# Editing a nanobody against a NIPSNAP domain-containing protein

Target, a NIPSNAP domain-containing protein from *Sulfobacillus thermosulfidooxidans*: MAYIWVRSAVMRPERVLDAMTWAKQVTAYVNTLSEHQMSALYPFTGNQRQILWTCRHESLESLEQWIVRVRDDAGYIRMVETAQPGTFIMEMDDNILRILD

Starting nanobody: QVQLQESGGGLVQTGGSLRLSCKASGRTSGIVRMAWSRQAPGKQREFVASIDIETLKTYYSGSVKGRFTVSRDNAKETVYLQMNDLKPEDSAVYYCAAFAFVKLGGLDVLKTYWGRGTQVTVSS

The site was largely helical. The target's Ala28, Tyr29, Thr32, Leu33 and Met79 offered packing surfaces, flanked by the charged Glu35, Arg69, Asp73 and Arg78. The nanobody, numbered sequentially, met them with its framework and three binding loops (CDR1 to CDR3). All structures and binding effects described here were computed, not measured. Each trial edited the baseline, meaning the best design so far.

## Tyrosine 59 to glutamate and threonine 112 to glutamate

Tyr59 in CDR2 lay against the target's Leu33 and Arg69, while Thr112 in CDR3 grazed Ala28. Predicted engagement of the target persisted essentially unchanged, and neither edit was kept. Glu59 formed a salt bridge with Arg69 and touched Leu33 and Ser34; Glu112 remained peripheral. The edits may have been neutral or offset each other.

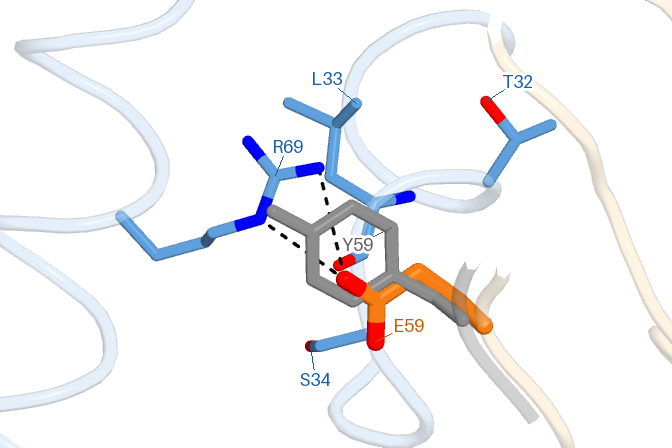
Tyrosine 59 (gray) to glutamate (orange), with target Thr32, Leu33, Ser34 and Arg69 in blue. Here and below, any dashes link polar atoms that lie close in one sampled model; the description keeps to bonds found in a majority of the models.

## Valine 32 to alanine and aspartate 108 to serine

Val32 in CDR1 brushed the target's Tyr29 and Arg78. Asp108 in CDR3 paired with Arg78 and made a backbone hydrogen bond to Thr82. The edits were predicted to be strongly affinity-reducing, and no reliable complex emerged. Losing the salt bridge was a plausible cause, although neither edit was tested alone.

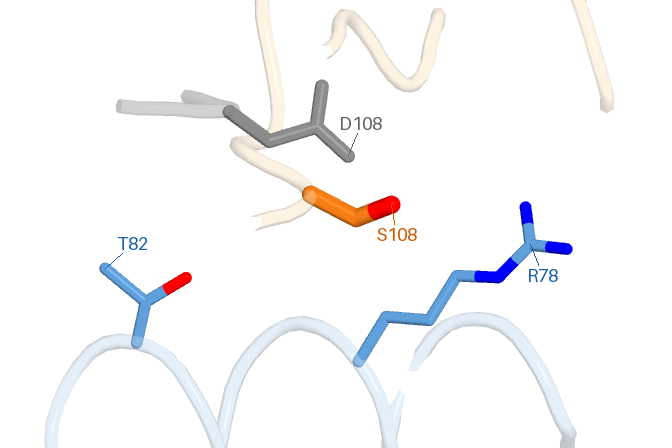
Aspartate 108 to serine, with target Arg78 and Thr82.

## Arginine 33 to lysine and phenylalanine 99 to tyrosine

Arg33 in CDR1 rested on the target's Tyr29 and Leu33 and paired with Asp73. Phe99 in CDR3 covered Ala28, Tyr29 and Thr32. Introduced together, the edits severely compromised predicted affinity, leaving the binding mode uncertain. Lysine may have lacked arginine's reach, or the added hydroxyl may have crowded the helix.

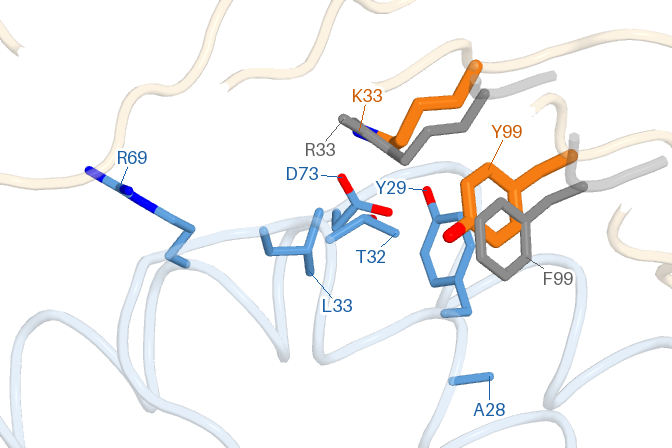
Arginine 33 to lysine and phenylalanine 99 to tyrosine, with target Ala28, Tyr29, Thr32, Leu33, Arg69 and Asp73.

## Arginine 33 to aspartate and phenylalanine 101 to methionine

Arg33 supplied the charge opposite the target's Asp73, and Phe101 in CDR3 leaned on Arg78 and Met79. Versus the baseline, the variant was predicted to bind far worse, with no dependable placement. Aspartate probably repelled Asp73, though losing the aromatic ring could also have mattered.

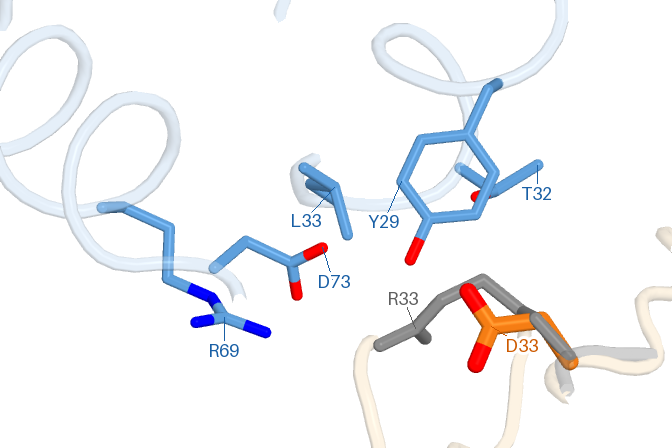
Arginine 33 to aspartate, laid onto the earlier design's pose, with target Tyr29, Thr32, Leu33, Arg69 and Asp73.

## Tyrosine 59 to leucine and leucine 110 to valine

Tyr59 touched the target's Leu33 and Arg69, and Leu110 in CDR3 sat against Tyr29 and Met79. Modelled engagement waned sharply, and the complex could not be placed with confidence. Both replacements were smaller and may have left gaps in the packing.

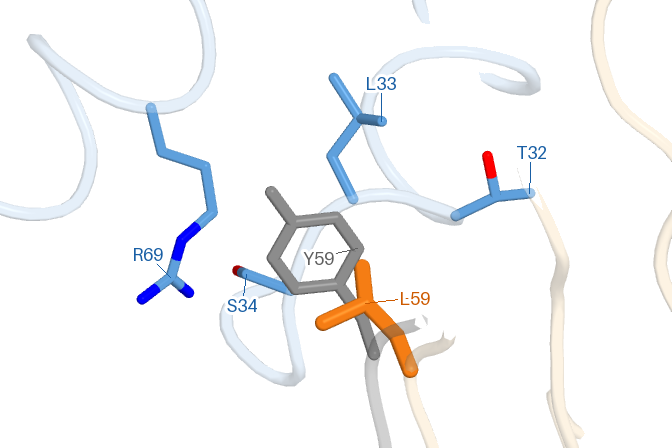
Tyrosine 59 to leucine, with target Thr32, Leu33, Ser34 and Arg69.

## Leucine 104 to glutamate and aspartate 108 to glutamate

Leu104 in CDR3 had no stable contact, whereas Asp108 engaged the target's Arg78 and Thr82. The pair was computed to be affinity-enhancing and entered the baseline. Glu108 kept the salt bridge and the packing on Thr82, though not the backbone hydrogen bond; Glu104 stayed clear. The longer acid may have reached Arg78 more comfortably, but the credit could not be divided.

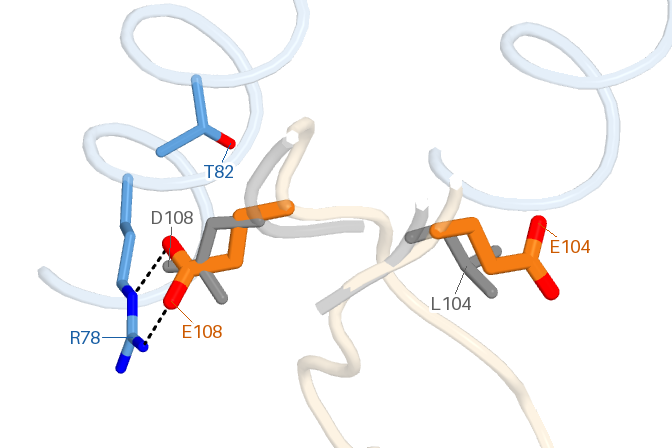
Aspartate 108 to glutamate and leucine 104 to glutamate, with target Arg78 and Thr82.

## Tyrosine 59 to glutamate and leucine 107 to threonine

Tyr59 still met the target's Leu33 and Arg69, while Leu107 in CDR3 had no consistent partner. Introducing these edits improved predicted affinity, and both were carried forward. Glu59 again paired with Arg69, and the binder's Arg33 gained a hydrogen bond to the target's Thr32 backbone. Thr107 made no lasting contact, so charge pairing seemed the likelier, though unisolated, explanation.

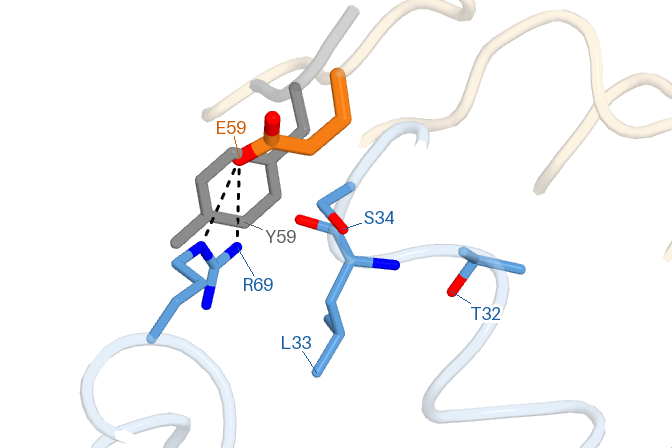
Tyrosine 59 to glutamate, with target Thr32, Leu33, Ser34 and Arg69.

## Serine 50 to tyrosine and phenylalanine 101 to tyrosine

Ser50 in CDR2 nestled against the target's Thr32 and hydrogen-bonded to its backbone; Phe101 contacted Arg78 and Met79. Compared with the baseline, the variant was expected to bind far worse and gave no trustworthy complex. A ring may not have fitted in serine's place, although the hydroxyl at 101 could have contributed.

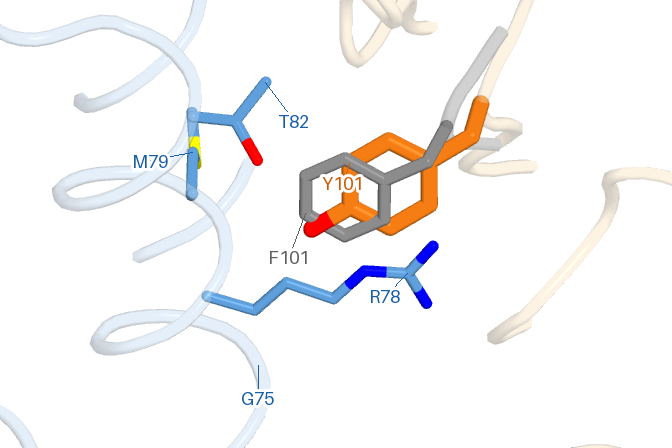
Phenylalanine 101 to tyrosine, with target Gly75, Arg78, Met79 and Thr82.

## Serine 50 to threonine and lysine 57 to arginine

Ser50 held the target's Thr32, while Lys57 in CDR2 lay near the similarly charged Arg69. Predicted engagement waned. Arg57 stayed near Arg69, but Thr50 only skimmed the target, and both it and the binder's Arg33 lacked their hydrogen bonds to the Thr32 backbone. The extra methyl group may have disturbed a close fit.

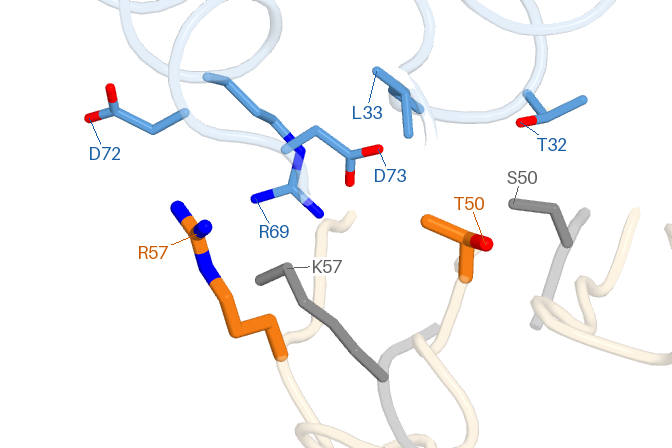
Serine 50 to threonine and lysine 57 to arginine, with target Thr32, Leu33, Arg69, Asp72 and Asp73.

## Lysine 57 to arginine

Lys57 approached the target's Arg69 without packing against it. Alone, this edit was predicted to be affinity-enhancing, and it joined the baseline. Arg57 now rested on Arg69, and the framework's Lys65 gained a salt bridge with the target's Glu35. Flat guanidinium groups can stack despite their like charges, which may explain the gain. The result also implicated Thr50 in the preceding loss.

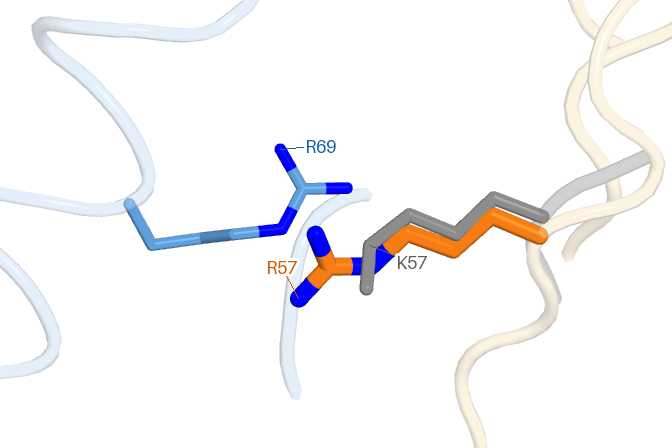
Lysine 57 to arginine, with target Arg69.

## Leucine 110 to lysine

Leu110 lay against the target's Tyr29 and Met79. Introduced here, lysine severely compromised computed affinity, and no convincing binding mode remained. This nonpolar patch probably could not accommodate a charge.

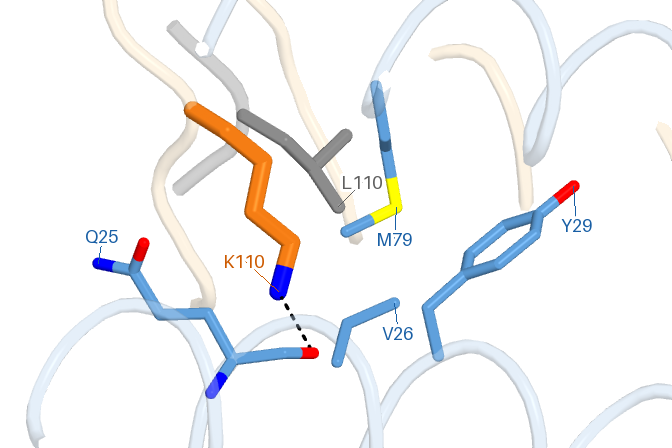
Leucine 110 to lysine, with target Gln25, Val26, Tyr29 and Met79.

## Glutamate 59 to tyrosine

Glu59 touched the target's Leu33 and paired with Arg69. Versus the baseline, the reversion was predicted to bind worse. Tyrosine contacted both residues but formed no salt bridge, and the binder's Arg33 lost its hydrogen bond to the target's Thr32. This isolated a benefit of glutamate, probably through its charge.

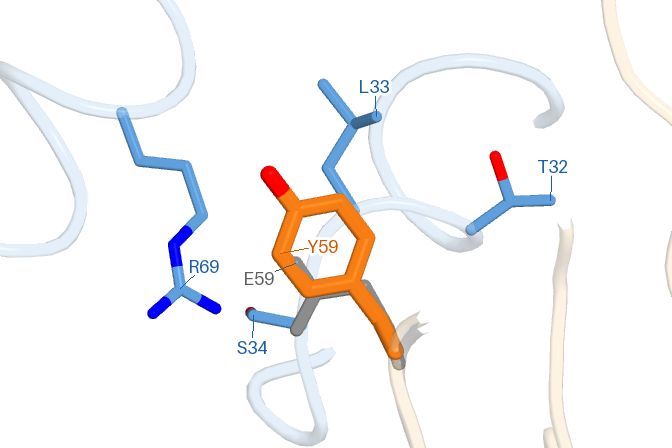
Glutamate 59 to tyrosine, with target Thr32, Leu33, Ser34 and Arg69.

## Phenylalanine 101 to tryptophan and leucine 110 to phenylalanine

Both original residues touched the target's Met79, with Phe101 also on Arg78 and Leu110 on Tyr29. Modelled engagement declined. Trp101 reached Thr82, and Phe110 made a backbone hydrogen bond to Gln25. However, the binder's Glu108 lost its packing on Thr82, and Thr112 lost a hydrogen bond it had acquired with Gln25. The larger rings seemed to displace their neighbours' contacts.

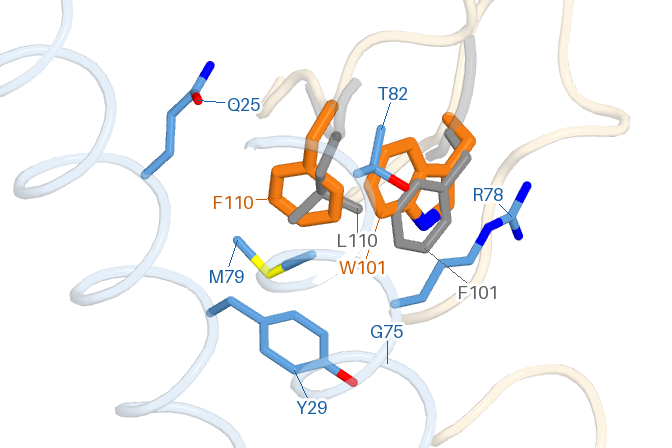
Phenylalanine 101 to tryptophan and leucine 110 to phenylalanine, with target Gln25, Tyr29, Gly75, Arg78, Met79 and Thr82.

## Lysine 111 to leucine

Lys111 in CDR3 made only glancing contact with the target's Gln25. The edit was computed to be roughly affinity-neutral and was not retained. Leucine was equally marginal, suggesting that this side chain contributed little.

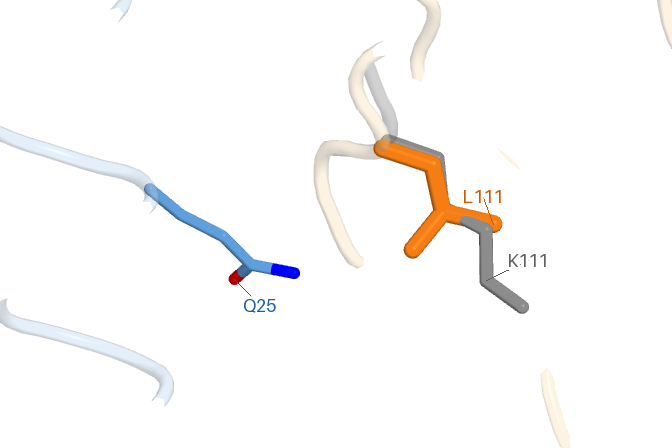
Lysine 111 to leucine, with target Gln25.

## Phenylalanine 99 to leucine and leucine 110 to tyrosine

Phe99 spanned the target's Ala28, Tyr29 and Thr32, and Leu110 adjoined Tyr29 and Met79. Together, the edits compromised predicted affinity. Leu99 no longer reached Ala28. Tyr110, like phenylalanine before it, engaged Gln25 while the binder's Thr112 lost its bond there. Either thinner packing or crowding could have been responsible.

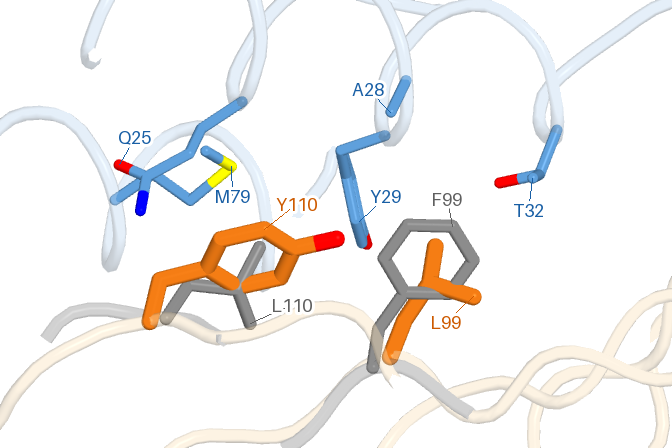
Leucine 110 to tyrosine and phenylalanine 99 to leucine, with target Gln25, Ala28, Tyr29, Thr32 and Met79.

## Serine 50 to glycine and phenylalanine 99 to leucine

Ser50 and Phe99 both pressed on the target's Thr32. Relative to the baseline, the variant was expected to bind far worse. Gly50 lost the hydrogen bond and nearly all contact, Leu99 again missed Ala28, and the binder's Lys65 parted from the target's Glu35. Shrinking both residues probably loosened the fit around Thr32.

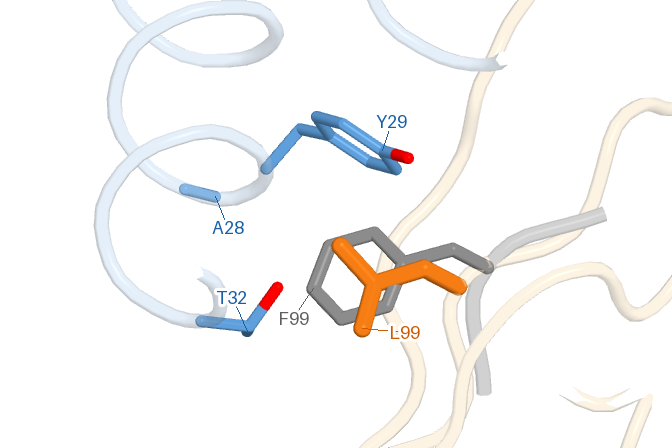
Phenylalanine 99 to leucine, with target Ala28, Tyr29 and Thr32.

## Alanine 35 to valine and phenylalanine 101 to tryptophan

Ala35 in CDR1 abutted the target's Thr32, while Phe101 met Arg78 and Met79. Predicted engagement fell steeply. Val35 still touched Thr32, and Trp101 again reached Thr82 as the binder's Glu108 lost its packing there. The binder's Arg33 also left the target's Leu33, and the Lys65 salt bridge disappeared. Added bulk at either position may have shifted the interface.

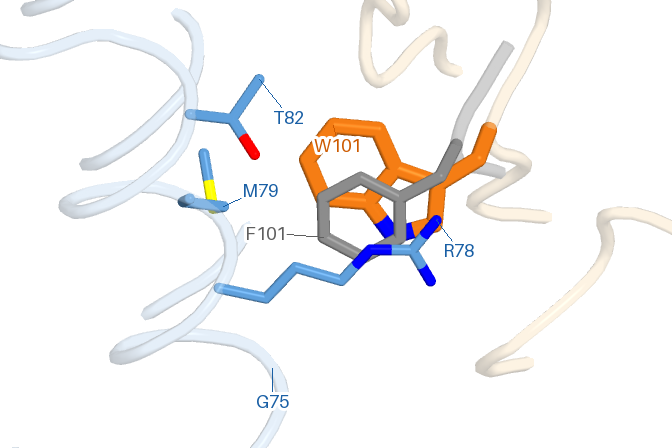
Phenylalanine 101 to tryptophan, with target Gly75, Arg78, Met79 and Thr82.

## Glutamate 59 to leucine

Glu59 combined packing on the target's Leu33 with a salt bridge to Arg69. The edit was predicted to be strongly affinity-reducing. Leucine kept the Leu33 contact, but both it and the binder's Arg57 lost Arg69. This suggested an order of preference: pairing with Arg69 through glutamate, then merely touching it through tyrosine, then missing it altogether.

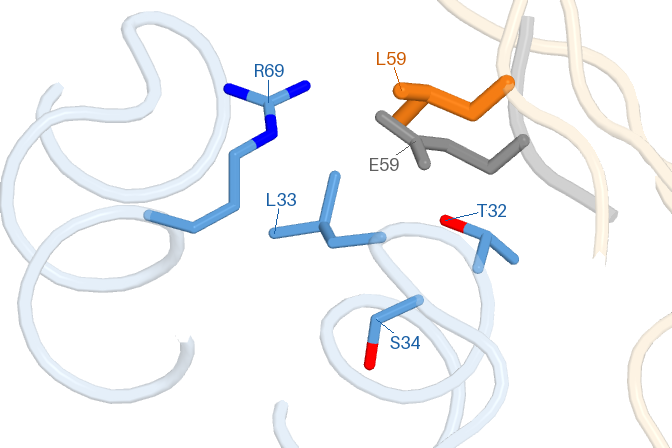
Glutamate 59 to leucine, with target Thr32, Leu33, Ser34 and Arg69.

## The resulting design and the target's preferences

The best design carried Arg57, Glu59, Glu104, Thr107 and Glu108. It was predicted to bind far better than the starting nanobody, with a confidently modelled interface.

Final sequence: QVQLQESGGGLVQTGGSLRLSCKASGRTSGIVRMAWSRQAPGKQREFVASIDIETLRTEYSGSVKGRFTVSRDNAKETVYLQMNDLKPEDSAVYYCAAFAFVKEGGTEVLKTYWGRGTQVTVSS

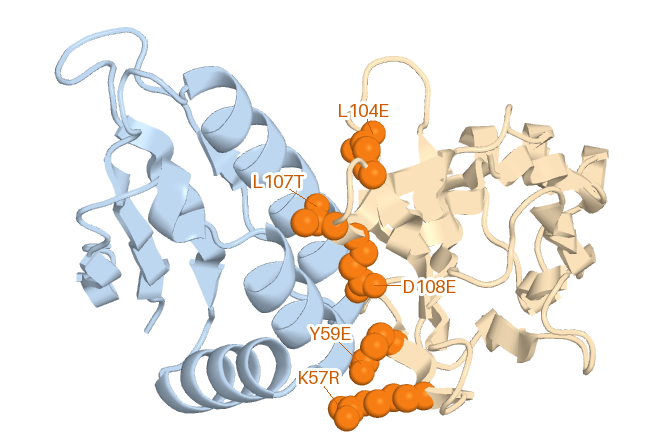
The final complex, with the target pale blue, the binder pale orange and the side chains that differ from the start as orange spheres.

The predictions favored a closely fitted core surrounded by paired charges. Around the target's Thr32, they favored a small hydrogen-bonding serine at binder position 50 and alanine at 35. Across Ala28, Tyr29 and Met79, they favored phenylalanines at 99 and 101 and leucine at 110. Among the charges, they favored arginine at 33 opposite Asp73, glutamate at 108 opposite Arg78, and glutamate at 59 with arginine at 57 against Arg69. Support was firmest at 57, 59 and 110, where single edits were tested; the other preferences rested mainly on paired edits.

The predictions argued against placing a charge at 110, removing the acids that faced the target's arginines, and enlarging or shrinking the core side chains, even where a larger ring added contacts of its own.